The target is a bacterial DUF3224 domain-containing protein.

Target sequence: MTMHASGTFEVKMAPQPVQDGIGDPGIGRMALDKQFHGDLDATGKGQMLAAGTDVPGSAGYVALERVSGTLHGRRGTFALQHSGTMTRGAPQLSITVVPDSATGELLGLAGKLAITIADGKHSYDFEYTLPDAS

Starting minibinder sequence: SNKNYSKKEVKEKIAEYKEKVKGWKEALEKIKNIEQLKLMAEYLKELIAKAEKLVKELEEKKEQKDIKKVIAQFKLVRHHAHAAIQVFEMV

Computed backbone of the complex, before any changes:
Amino acid sequence: MTMHASGTFEVKMAPQPVQDGIGDPGIGRMALDKQFHGDLDATGKGQMLAAGTDVPGSAGYVALERVSGTLHGRRGTFALQHSGTMTRGAPQLSITVVPDSATGELLGLAGKLAITIADGKHSYDFEYTLPDAS
Amino acid sequence: SNKNYSKKEVKEKIAEYKEKVKGWKEALEKIKNIEQLKLMAEYLKELIAKAEKLVKELEEKKEQKDIKKVIAQFKLVRHHAHAAIQVFEMV
Repeated sequence: MTMHASGTFEVKMAPQPVQDGIGDPGIGRMALDKQFHGDLDATGKGQMLAAGTDVPGSAGYVALERVSGTLHGRRGTFALQHSGTMTRGAPQLSITVVPDSATGELLGLAGKLAITIADGKHSYDFEYTLPDAS
Repeated sequence: SNKNYSKKEVKEKIAEYKEKVKGWKEALEKIKNIEQLKLMAEYLKELIAKAEKLVKELEEKKEQKDIKKVIAQFKLVRHHAHAAIQVFEMV
């Protein structure tokens, strides 16, 4: 049975050092901290790589974050992976649960998360499944 | 790039880069008072300062090797600035 969790979140970001001498120094690195509110009551902590371009409004990123807290009252952790692009201002995001990353009461969690950002407000809709909640 | 730049092309690049820096300053103004983005705002300030130094160097450099180096460095700063500005709108 597919379930839906919704709410808001705050995001805090910080740049990370880029290593000299190996890799592309033009790829940005950022740390992410999130506080989720609502059906997902949890913290997220993550790392991001971002590629800017010469074209305003066009960029790409990948990220991984570990979420810890409760999902509809079930306690555990899981990881999310992001693949996102913006094409001259038009975003396209894919955020999914890392397979077999869940712990505790969330064992077997699978799902995808959508983000909506309006007027600086960050909202999520997490569509997920659990083995005993099917 | 191995491309040589004419005096006209260098002048056009200087004008373009100044406009980019202006845009990044406007983006900074939008986020500088958001506590959650304080470190990103400081980062963008550093990128802007580096970009302004590079524009000044480009106005002064005469040799193609030096001109090419400054343009390449600005491209790197631009990629970081655009990435920083855009990812906040996505995550």

Every structure and binding outcome described here is computed rather than measured.

K75E leaves predicted binding about unchanged. Binder Lys75, on helix 3, only grazes target Asp54, and glutamate makes no lasting contact. Such a marginal role may explain why the charge reversal is tolerated. The starting design remains the parent sequence.

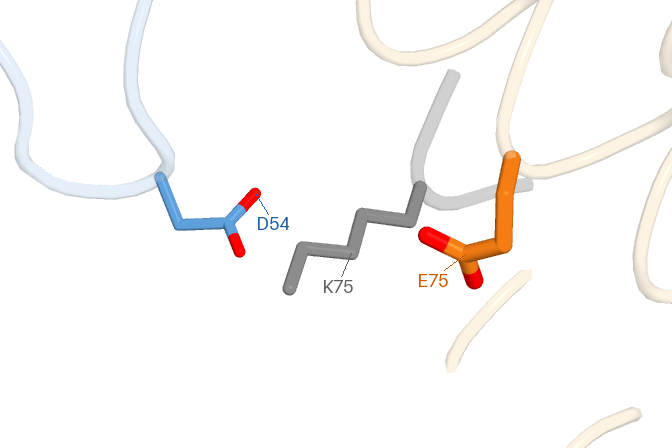
K75E beside target Asp54, with the old side chain gray, the new one orange and the target blue. Here and below, any dashes link polar atoms that lie close in one sampled model; a bond that most other predictions lack is treated as absent in the text.

L37D+H80V+Q86L also has little effect on predicted affinity. In the binder, Asp37 loses a faint contact with target Val11, and Val80 cannot keep histidine's hydrogen bond to the target Pro25 backbone. Binder Leu86 adds target Ser58 to its neighbors, so losses and gains may offset each other.

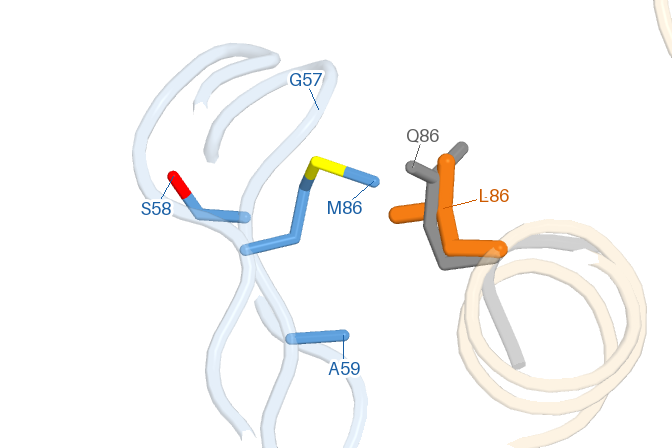
Q86L with target Gly57, Ser58, Ala59 and Met86.

With L76A+V87I, computed binding goes down. In the parent sequence, Leu76 rests against target Pro25, and Val87 sits among target Met13, Met30, Met48 and Tyr61. The variant cannot be placed reliably on the target, so its contacts cannot show whether the shorter alanine or the bulkier isoleucine is responsible.

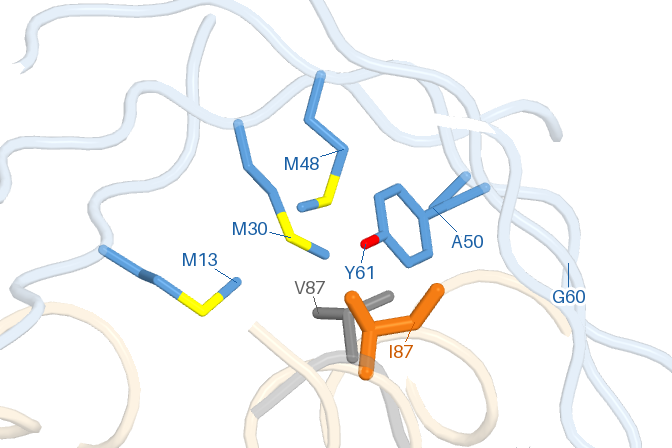
V87I among target Met13, Met30, Met48 and Tyr61.

Predicted binding holds steady with Y43W. Either aromatic ring at this helix 2 position lies against target Pro15, suggesting that tyrosine already offers the proline enough surface.

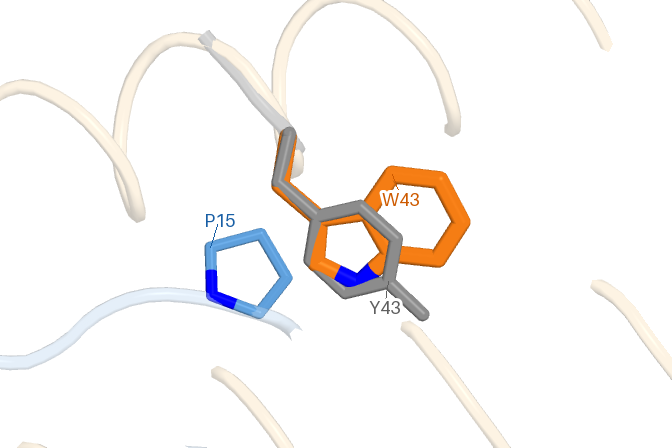
Y43W beside target Pro15.

H79R increases predicted affinity and enters the parent sequence. Binder His79, on helix 3, contacts target Gly52 and Thr53 and hydrogen-bonds to Asp54. The longer, positively charged arginine instead reaches target Gly26 and forms a salt bridge with Asp24. Binder His82 takes over contacts with target Gly52 and Asp54, so the gain may come from engaging both acidic loops.

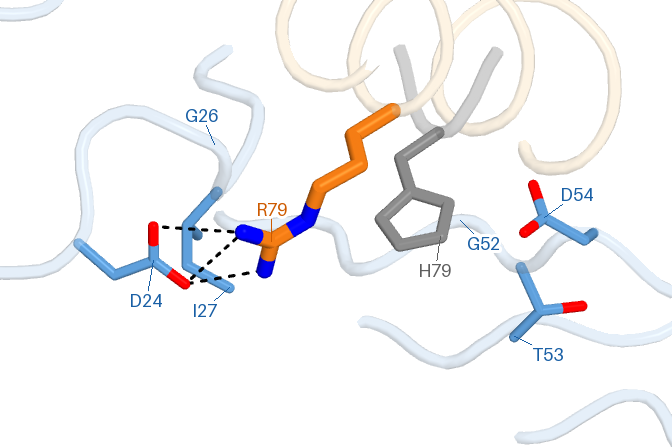
H79R with target Asp24, Gly26, Gly52, Thr53 and Asp54.

After E89K, computed binding is essentially the same. Binder Glu89, late in helix 3, lies against target Met86, whereas lysine only skims Met86 and Ile117. Neither has a charged partner, which may explain the indifference.

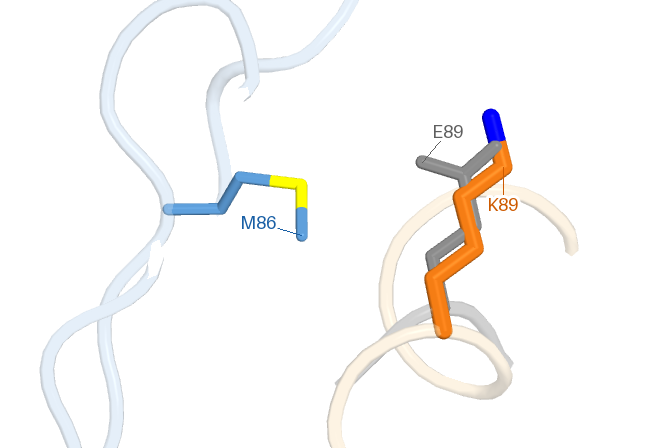
E89K beside target Met86.

Predicted binding is improved by H80Q+F88L, and both changes are kept. Binder Gln80 preserves the hydrogen bond to the target Pro25 backbone, though contact with Gly26 fades. Binder Leu88 settles against target Met13, which phenylalanine hardly reached. A closer hydrophobic fit is plausible, but neither change is tested alone.

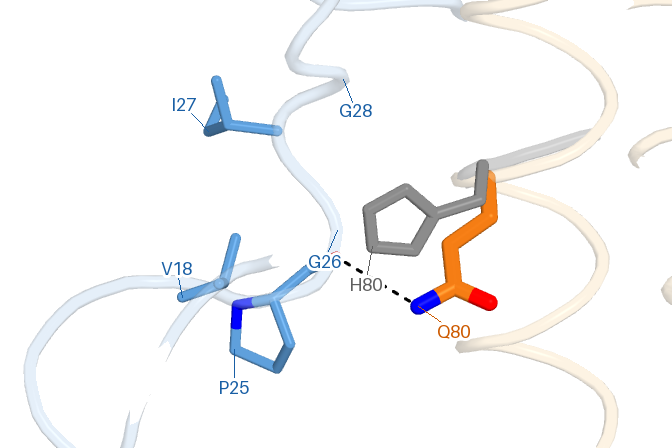
H80Q with target Pro25, Gly26 and Ile27.

Computed binding goes up with K20N+R79H, which becomes the parent sequence. On helix 1, binder position 20 trades a faint contact with target Asp54 for one with Pro56. Restored binder His79 gives up the salt bridge to target Asp24 and regains Gly52, Thr53 and the Asp54 hydrogen bond. Since arginine was favored earlier, the gain may reflect binder Asn20 or the altered setting at positions 80 and 88.

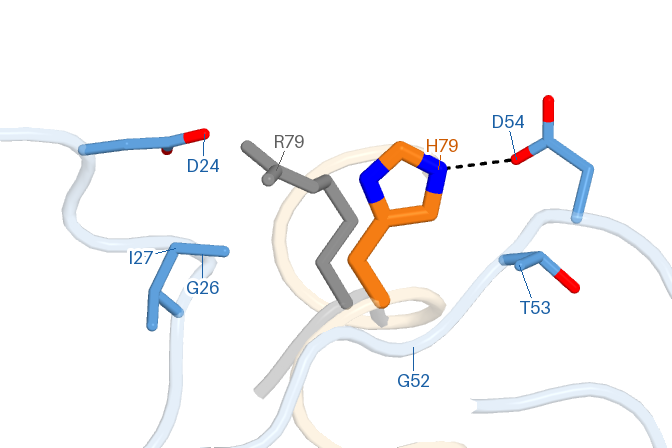
R79H with target Asp24, Gly26, Gly52, Thr53 and Asp54.

Q86M+V91L makes no clear difference to predicted affinity. Binder Met86 leaves target Gly57 and extends toward Gly60, Tyr61 and the target's own Met86. The binder's terminal Leu91 adds target Met13 and keeps its backbone hydrogen bond to His122. However, binder Leu88 loses target Met13, so some hydrophobic contact may simply be redistributed.

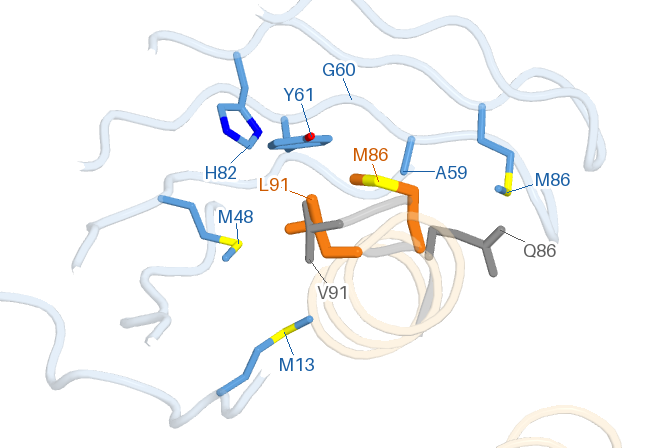
Q86M+V91L with target Met13, Met48, Ala59, Tyr61 and Met86.

H79L+A84W sharply reduces predicted binding. Binder Leu79 retains only target Thr53 and cannot hydrogen-bond to Asp54. Where binder Ala84 just brushed target Met30, tryptophan spreads across Gly28, Arg29, Met30 and Ala50, while binder Gln36 and Met40 lose contacts along target residues 13 to 15. The large ring may displace the binder, although the lost hydrogen bond could also matter.

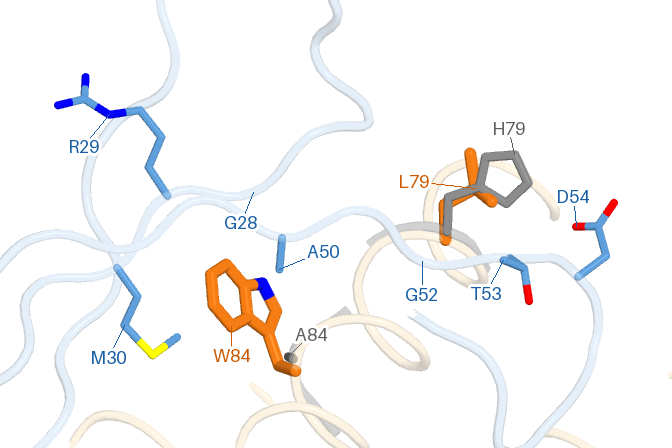
H79L+A84W with target Gly28, Arg29, Met30, Ala50, Thr53 and Asp54.

Predicted affinity decreases with R78K+Q86K. Binder Lys78 preserves arginine's salt bridge to target Asp54, and binder Lys86 keeps target Gly57 and Ala59 while adding Met86. These contacts do not explain the decline, though a charge beside nonpolar target residues could be costly.

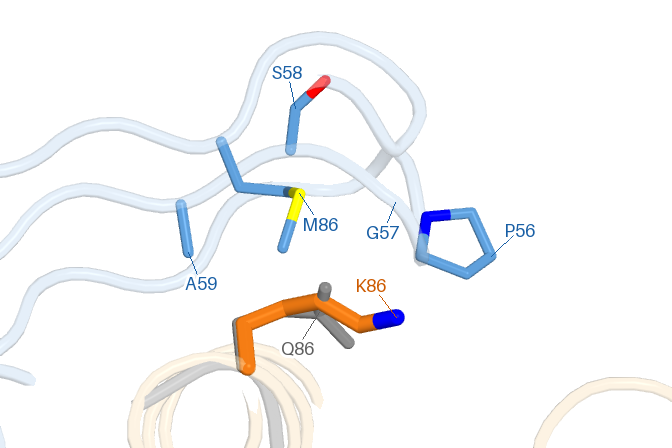
Q86K with target Gly57, Ala59 and Met86.

With R78Y+A84V, computed binding goes down steeply. Uncharged binder Tyr78 forfeits the salt bridge and scarcely reaches target Thr53 and Asp54, while binder Val84 finds no stable partner. Binder His82 also loses its hold on target Thr53 and Pro56. Weaker anchoring of this loop is a likely contributor, but the branched valine may share responsibility.

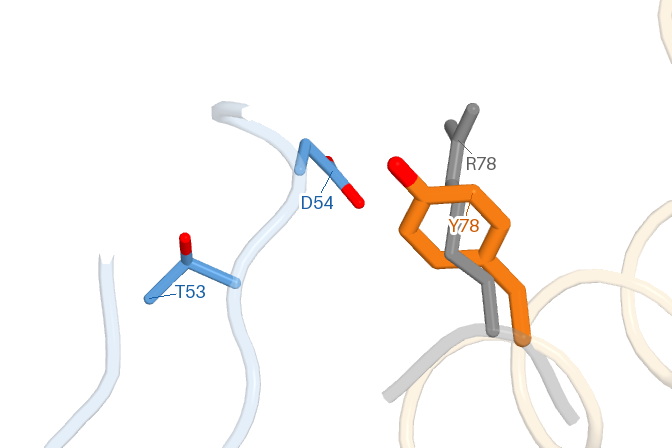
R78Y beside target Thr53 and Asp54.

L37Y+Q80H improves predicted binding, and both changes carry forward. In the binder loop before helix 2, Leu37 only skirted target Val11 and Met13, whereas tyrosine hydrogen-bonds to target His122. Neighboring binder Gln36 exchanges its backbone bond with target Met13 for hydrogen bonds to the Val11 and Gly120 backbones. Binder His80 keeps glutamine's contacts with target Pro25 and Gly26, which points to the tyrosine without isolating its effect.

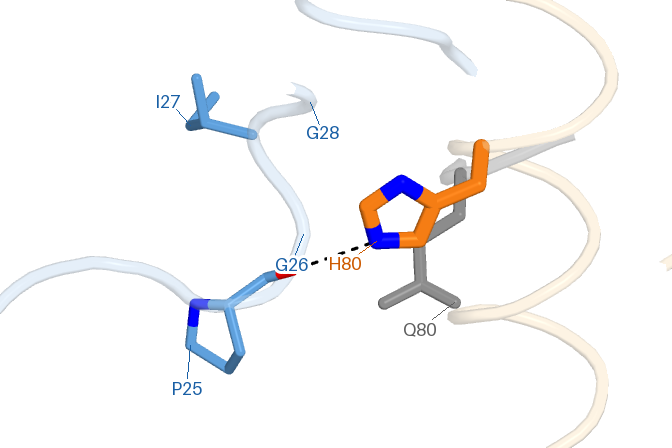
Q80H with target Pro25, Gly26, Ile27 and Gly28.

Predicted affinity stays level with L76V+E89F. Before and after, binder position 76 only lightly meets target Pro25 and Gly26, as position 89 does target Met86 and Ile117. Both appear peripheral enough to accept these side chains.

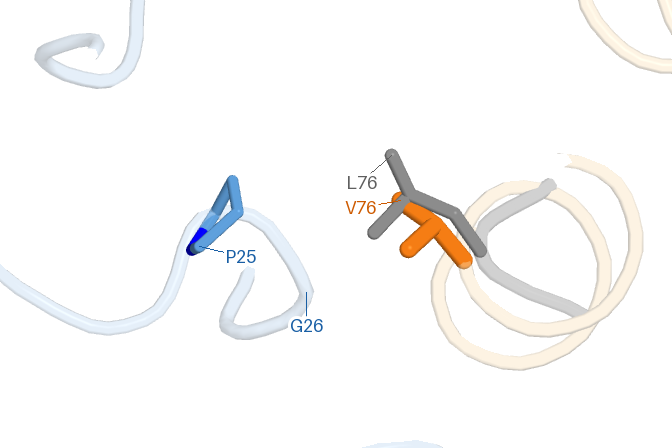
L76V beside target Pro25 and Gly26.

For H79R+Q86A+E89K, predicted affinity increases, and the variant becomes the parent sequence. Binder Arg79 now stays against target Gly52 and Thr53, losing the Asp54 hydrogen bond without bridging to Asp24. Binder Ala86 releases target Gly57 and Ala59 but retains target Met86, which binder Lys89 also engages. Binder Met90 gains target Pro91. The small alanine may let helix 3 sit closer, but no single change can be credited, and E89K alone was neutral earlier.

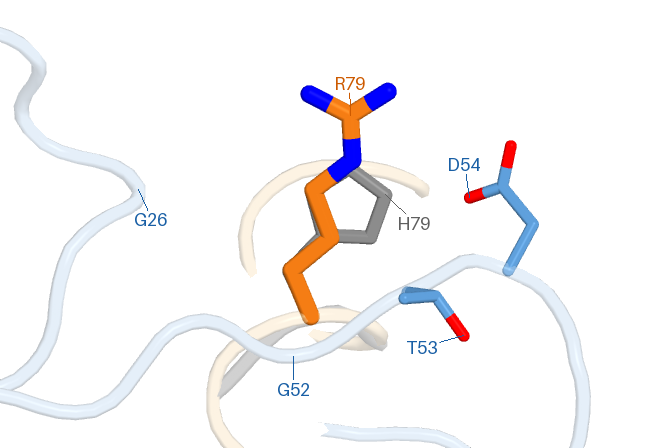
H79R with target Gly26, Gly52, Thr53 and Asp54.

Predicted binding is greatly reduced by A83M+V87W. Binder Met83 keeps alanine's contact with target Ala50 and adds Met30. Binder Trp87 retains target Met13 and Met48 but loses valine's contacts with Met30 and Tyr61. Two enlarged side chains, a helical turn apart, probably overfill the space against the target's sheet.

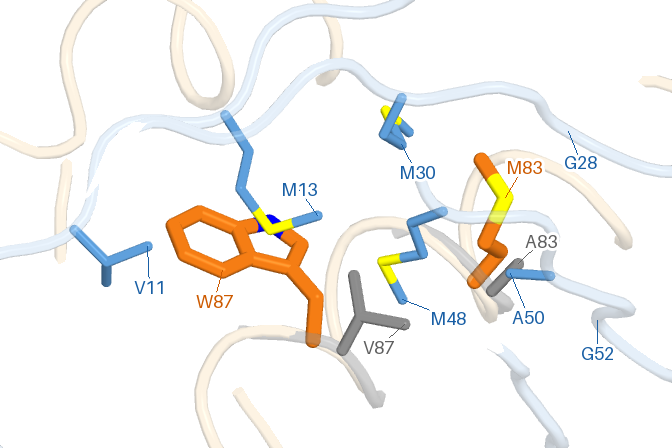
A83M+V87W with target Met13, Met30, Met48 and Ala50.

The best design overall carries K20N+L37Y+H79R+Q86A+F88L+E89K relative to the start. Its predicted binding is greatly improved, and its interface is modelled with confidence.

Final sequence: SNKNYSKKEVKEKIAEYKENVKGWKEALEKIKNIEQYKLMAEYLKELIAKAEKLVKELEEKKEQKDIKKVIAQFKLVRRHAHAAIAVLKMV

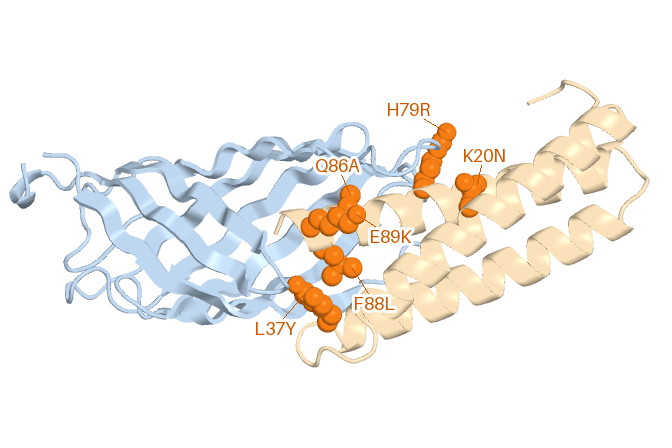
The final complex, with the target pale blue, the binder pale orange and side chains that differ from the start as orange spheres.

The predictions favor a binder helix that lays compact, nonpolar side chains on the target's methionine-rich sheet. Binder Ala83 meets target Ala50, binder Val87 fits among target Met13, Met30, Met48 and Tyr61, and binder Leu88, Met90 and Val91 extend this patch. From helix 2, binder Met40 and an aromatic residue at 43 cover target Pro15.

Around this core, the favored binder has a positive charge at 78 for target Asp54, histidine or glutamine at 80 for the target Pro25 backbone, His82 for the target Thr53 backbone, and Tyr37 for target His122. Binder position 79 suits histidine or arginine depending on the surrounding sequence, alanine suffices at 86, and positions 75 and 89 tolerate either charge.

The predictions argue against enlarging binder positions 83, 84 and 87, removing the charge at 78, or placing leucine at 79 or lysine at 86, although each caution rests on variants with paired changes.